# Side-chain replacements in a nanobody against a putative restriction endonuclease

The target was a putative restriction endonuclease domain-containing protein from Bacteroidota.

Target sequence: MATQIQKRLFTVAEYHKMGEVGILPERGVELINGEIIEMSPIGSKHAKVVKKLNKMLGKIFGDEAIISIQDPIIANDLSEPEPDVAVLKYRADFYEDELPHGEDVLLIIEVADTTLVYDSKVKLPLYAASGIPECWVIDLRKKEIQVYWQADDNAYRYLELFHLEDAIHAKTINLELSVAEIFG

Starting nanobody, numbered sequentially along the chain: QVQLQESGGGLVQPGGSLRLSCAASGFGFAYHTMSWVRQAPGEGREWVSDITGVLGRTYYADSVKGRFTIARDNVKNTLYLLMDSLKSDDTAVYYCARPSVGSKDRNDFAYWGQGTQVTVSS

Predicted complex (target, then binder):
Amino acid sequence: MATQIQKRLFTVAEYHKMGEVGILPERGVELINGEIIEMSPIGSKHAKVVKKLNKMLGKIFGDEAIISIQDPIIANDLSEPEPDVAVLKYRADFYEDELPHGEDVLLIIEVADTTLVYDSKVKLPLYAASGIPECWVIDLRKKEIQVYWQADDNAYRYLELFHLEDAIHAKTINLELSVAEIFG
Amino acid sequence: QVQLQESGGGLVQPGGSLRLSCAASGFGFAYHTMSWVRQAPGEGREWVSDITGVLGRTYYADSVKGRFTIARDNVKNTLYLLMDSLKSDDTAVYYCARPSVGSKDRNDFAYWGQGTQVTVSS
Repeated sequence: MATQIQKRLFTVAEYHKMGEVGILPERGVELINGEIIEMSPIGSKHAKVVKKLNKMLGKIFGDEAIISIQDPIIANDLSEPEPDVAVLKYRADFYEDELPHGEDVLLIIEVADTTLVYDSKVKLPLYAASGIPECWVIDLRKKEIQVYWQADDNAYRYLELFHLEDAIHAKTINLELSVAEIFG
Repeated sequence: QVQLQESGGGLVQPGGSLRLSCAASGFGFAYHTMSWVRQAPGEGREWVSDITGVLGRTYYADSVKGRFTIARDNVKNTLYLLMDSLKSDDTAVYYCARPSVGSKDRNDFAYWGQGTQVTVSS
């Protein structure tokens, strides 16, 4: 039985029009499954990890990929998340004319403190459904990194956990990082 | 500018040994998988061995397993291939190569050296 009250879901195109006319907050929002989601401000520990990843991944990838930091991607017609880090296929125009889509993304990294459940229950299924081959969730509280890979419909088939003593080895690309260096 | 420069090739008799070196510059060597690839006369390129940057995991083609040892020195930014029990079939130009980071395809290399000749003949 359909509900008597239905939410009016917004498309990415509508979301952009709201931004153009200035009715959205300047930052701290995403469009997820047609809904505008306000995010809490990030703390210094979260920001540190993002900065370290930016520096490390920039050196490693060079011109072989574009490192996107807290910028939007288009996951589907109703979703425009802003992942903490996205490794994008290289394009000489740097996606000037069109935001990256799921097929353009090699790896998503989300840094979580209080948002671990949201990232795991909402964002991961979205990334899997968009065909993103691998997603990392960095748990700031446990100092643990969850590596998810092999998208299958709206889920990742596999998960491996990495801890401070470990090196992460990506499952779908030639990337190895020290967990201690990421948190250090 | 990325540079890979091999050395240590030469003429050796069957059963002999050689050590190849590859000096690397212009990138963060310690973070990258490095490879040796060889090309025999009139043939395509054949992957020989990989060594990963952070973990130092090593991988070998079946044709060289047990006879060749890949190694690296991340302080000197140098890749090595220690070749023992050499056979005439090992005659080739040996290249130091850096695989593309975004792909695990063993035929997908971002950078190559100029190569060093290894000749195994009686």

Every structure and binding change here came from a model's prediction of the interface, not from measurement.

## Threonine in place of Val101

What this first mutant did to predicted binding, relative to the starting design, was reduce it sharply. Val101, in the binder's CDR3, had rested against the target's Ile60, Phe61 and Glu64, with backbone hydrogen bonds to Glu64 and Asn174. With threonine, the model found no reliable placement for the binder. The two side chains are nearly the same shape, so the likely trouble was a hydroxyl in a greasy spot. The starting design remained the template, the best so far and the basis for the next mutant.

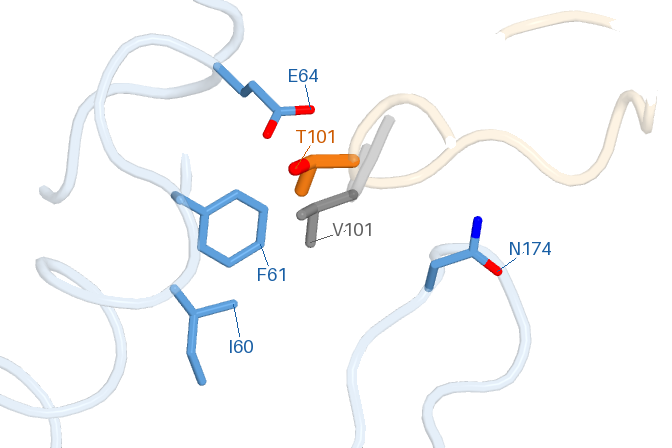
Threonine in place of Val101, laid onto the earlier pose by target Ile60, Phe61, Glu64 and Asn174, with the old side chain gray, the new orange and the target's residues blue. Throughout, dashed lines are the polar contacts of just the one model drawn; some don't hold up in repeat predictions, and the text doesn't count them.

## Lysine in place of Tyr31

Per the model, this CDR1 replacement probably left recognition of the target intact. The pose, however, changed. Tyr31 had touched the target's Ile60, whereas lysine lay against Asn76 and Ser130 and hydrogen-bonded to the backbones of Asp77, Ala129 and Ser130. The tie therefore said little about lysine at the original site, and tyrosine stayed.

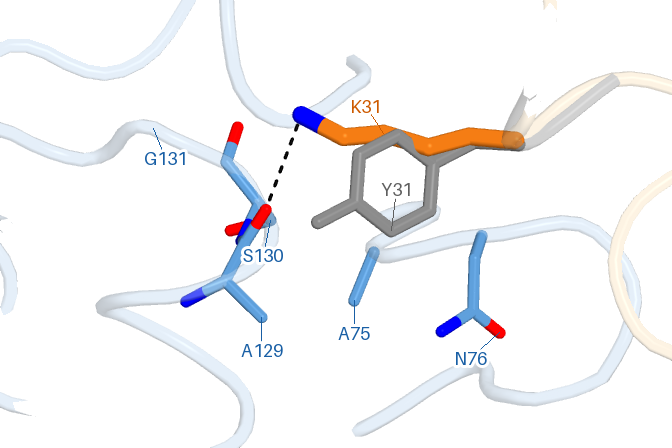
Lysine in place of Tyr31, with the old binder laid onto the new pose near target Asn76, Ala129 and Ser130.

## Tyrosine in place of Lys104

In silico, tyrosine here lowered affinity a great deal. Lys104 of CDR3 had stretched along the target loop from Lys171 to Asn174 and hydrogen-bonded to the backbone of Ala170. The mutant gave no trustworthy pose to inspect, but perhaps a broad, rigid ring could not fit against that loop. The template was unchanged.

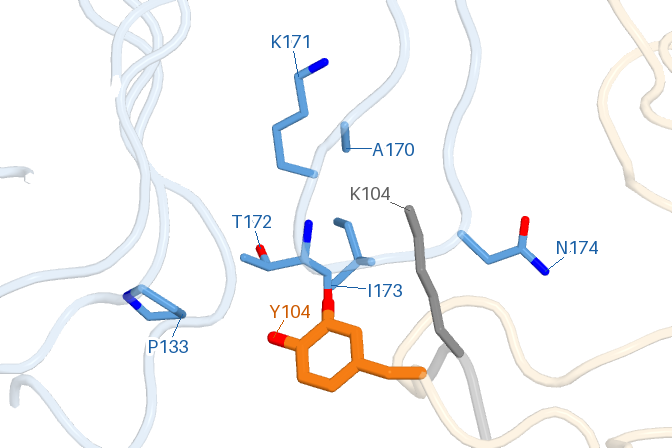
Tyrosine in place of Lys104, with target Pro133 and Ala170 through Asn174.

## Isoleucine in place of Lys104

Introduced into the binder, isoleucine gave a predicted affinity that was conserved. Of lysine's target partners it kept only Thr172 and Ile173, while elsewhere the binder's Val54 picked up the target's Ala167. Apparently neither the positive charge nor the bond to Ala170 was essential. With no net gain, lysine stayed.

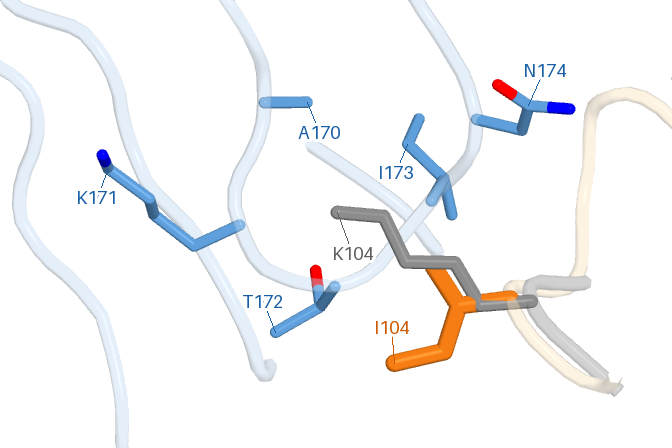
Isoleucine in place of Lys104, beside target Ala170 through Asn174.

## Threonine in place of Gly102

When this CDR3 replacement was modeled, the complex was stabilized. Glycine had only grazed the target's Phe61, Glu64, Leu106 and Ile173; threonine settled against the first three, probably filling space that had been empty. Elsewhere, binder Val54 gained contact with target Ala167 and Leu177, and binder Ser100 hydrogen-bonded to Glu64, although binder Ser103 lost its backbone bond to Asn174. This mutant became the template.

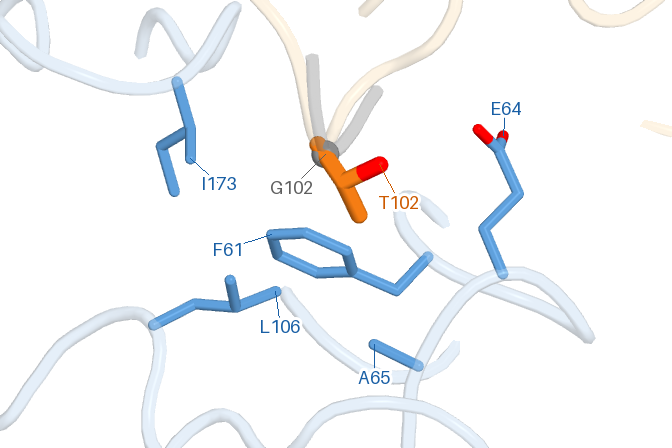
Threonine in place of Gly102, among target Phe61, Glu64, Leu106 and Ile173.

## Leucine in place of Gly53

If this replacement were made, the model suggested, binding would probably be severely compromised. Gly53, in CDR2, had only brushed the target's Glu176, yet with leucine no dependable complex emerged. So faint a contact did not explain the loss. The loop may have needed glycine's backbone freedom, or lacked room for leucine. Glycine was kept.

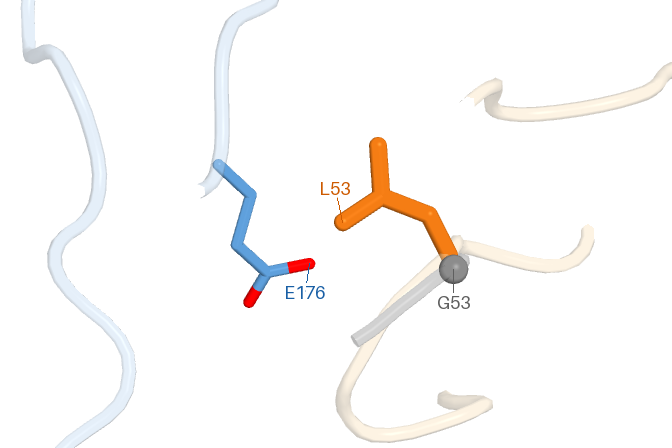
Leucine in place of Gly53, near target Glu176.

## Serine in place of Leu55

What serine did to computed binding, relative to the template, was improve it. There, Leu55 of CDR2 had leaned on the target's Ala167. Serine gave that up and hydrogen-bonded to the target's Glu176 through both backbone and side chain. A small hydroxyl donor beside a carboxylate seemed to be worth more than the nonpolar contact. Ser55 joined Thr102 in the template.

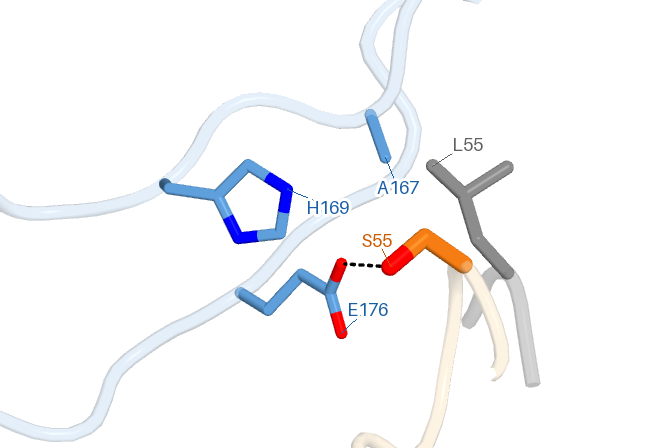
Serine in place of Leu55, with target Ala167, His169 and Glu176.

## Leucine in place of Lys104

According to the model, leucine probably preserved recognition. It lost lysine's bond to the target's Ala170 and its contact with Lys171, but lay along Thr172, Ile173 and Asn174. As with isoleucine, an aliphatic chain appeared able to stand in for lysine's hydrocarbon stem. The template kept lysine.

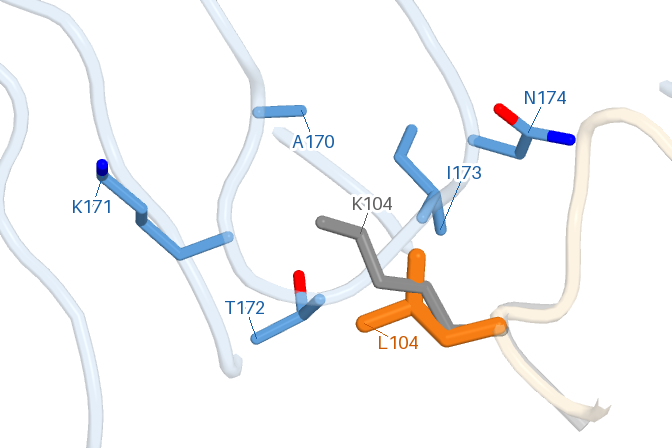
Leucine in place of Lys104, alongside target Ala170 through Asn174.

## Phenylalanine in place of Val101

In silico, this mutant had lower affinity than the template. Phenylalanine still touched the target's Phe61 and Glu64 and kept the backbone pairing with Asn174, but lost valine's contact with Ile60 and its bond to Glu64. Its binder neighbors suffered too: Thr102 came away from Phe61 and Glu64, and Lys104 from Lys171. The ring was probably too bulky for CDR3 to seat properly, and it was not carried forward.

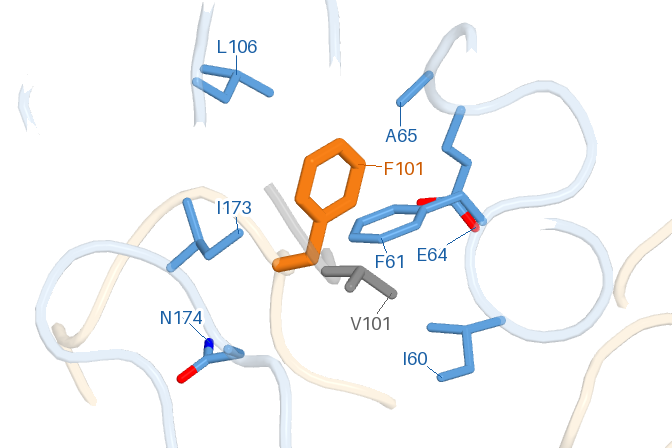
Phenylalanine in place of Val101, amid target Ile60, Phe61, Glu64 and Asn174.

## Proline in place of Gly28

Introduced into CDR1, proline gave an improved predicted affinity. Gly28 had made no consistent contact, whereas proline sat against Lys59 and Ile60 on a target helix. Its ring supplied nonpolar surface and may also have stiffened the loop, lowering the cost of ordering it on binding. The template now carried Pro28 as well.

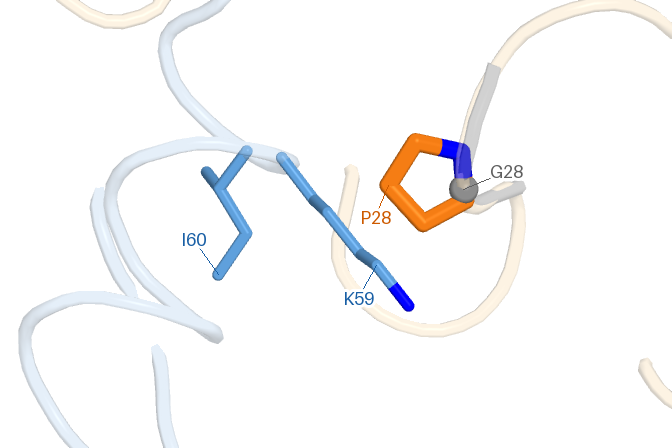
Proline in place of Gly28, next to target Lys59 and Ile60.

## Isoleucine in place of Val101

When isoleucine was modeled here, the complex was about as stable as before. It retained all of valine's contacts and added packing against the target's Asn174, while the binder's Ser100 lost its hydrogen bond to Glu64. One extra carbon seemed tolerable, with gain and loss perhaps cancelling. Valine remained.

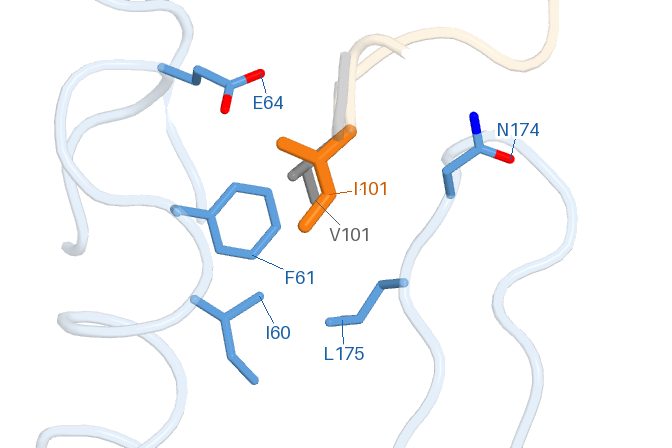
Isoleucine in place of Val101, with target Ile60, Phe61, Glu64 and Asn174.

## Lysine in place of Ser55

Were lysine put here, binding would be expected to suffer. It kept the backbone bond to the target's Glu176 and touched Ala167, but serine's side-chain hydrogen bond vanished, and no salt bridge replaced it. Opposite charge alone was apparently no substitute for a short, well-placed donor. The template kept serine.

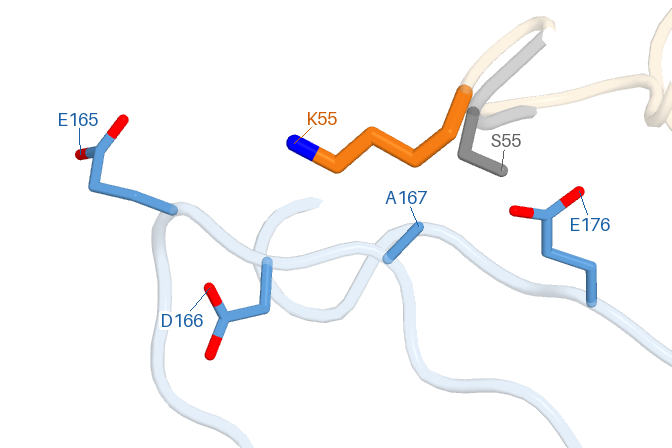
Lysine in place of Ser55, near target Glu165, Asp166, Ala167 and Glu176.

## Alanine in place of Val101

What alanine did to predicted binding was essentially nothing. It no longer pressed against the target's Ile60 or Glu64, but it still touched Phe61 and made the backbone bonds to Glu64 and Asn174. Those bonds and a small nonpolar contact may have been all this position required. The template stood.

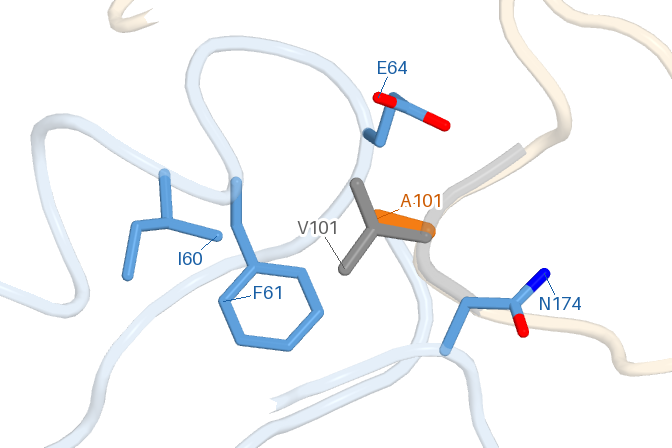
Alanine in place of Val101, beside target Ile60, Phe61, Glu64 and Asn174.

## Histidine in place of Thr52

Per the model, this CDR2 replacement probably left recognition as it was. In the template, Thr52 had scarcely reached the target's Glu176. The larger histidine rested against it but formed no hydrogen bond, which may be why the closer contact brought no benefit. Threonine was retained.

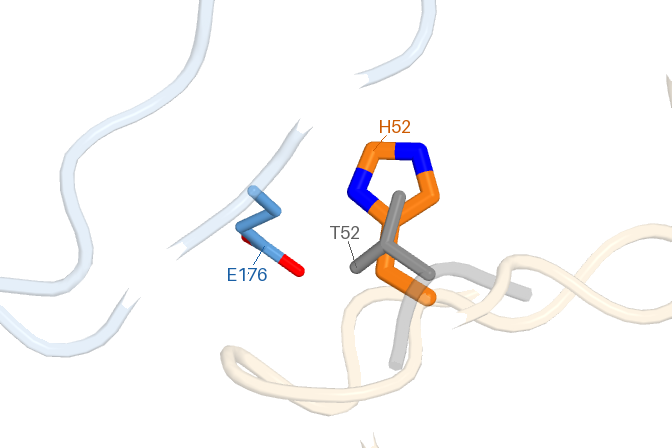
Histidine in place of Thr52, with target Glu176.

## Tyrosine in place of Arg98

In silico, affinity fell with this replacement. Arg98, in CDR3, had formed a salt bridge with the target's Glu64, a residue that tyrosine hardly reached. Losing the charge pair was the likeliest cause, and arginine stayed.

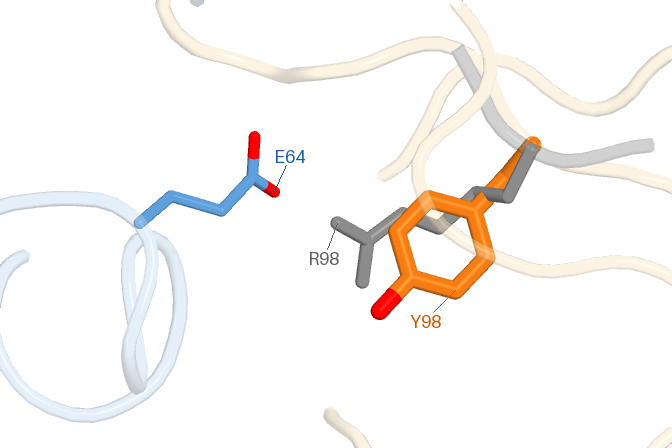
Tyrosine in place of Arg98, near target Glu64.

## Pro28, Ser55 and Thr102 together

The best design of the series carried proline in place of Gly28, serine in place of Leu55 and threonine in place of Gly102. Its predicted binding was far better than the starting design's, and its interface was modeled with confidence.

Final sequence: QVQLQESGGGLVQPGGSLRLSCAASGFPFAYHTMSWVRQAPGEGREWVSDITGVSGRTYYADSVKGRFTIARDNVKNTLYLLMDSLKSDDTAVYYCARPSVTSKDRNDFAYWGQGTQVTVSS

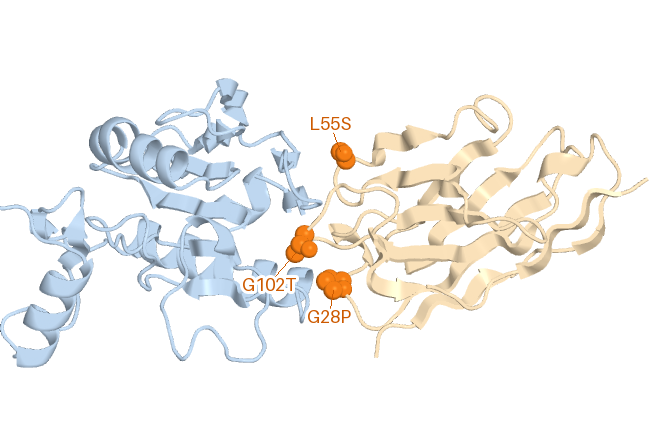
The whole final complex, with the target pale blue, the binder pale orange, and the side chains of Pro28, Ser55 and Thr102 as orange spheres.

The predictions favored a binder whose CDR3 bridged the target's Ile60, Phe61 and Glu64 and its loop from Ala170 to Asn174. That meant arginine at binder position 98 to pair with Glu64, a modest aliphatic residue at 101 with its backbone bonds intact, threonine at 102 against Phe61 and Leu106, and lysine, isoleucine or leucine at 104. In CDR1, Pro28, Tyr31 and His32 gathered around the target's Ile60. In CDR2, Val54 lay on the target's strands, and both its backbone and a small donor, serine at 55, bonded to Glu176.

The predictions disfavored polar threonine or bulky phenylalanine at binder position 101, tyrosine at 98 or 104, leucine in place of Gly53, and the longer leucine or lysine at 55.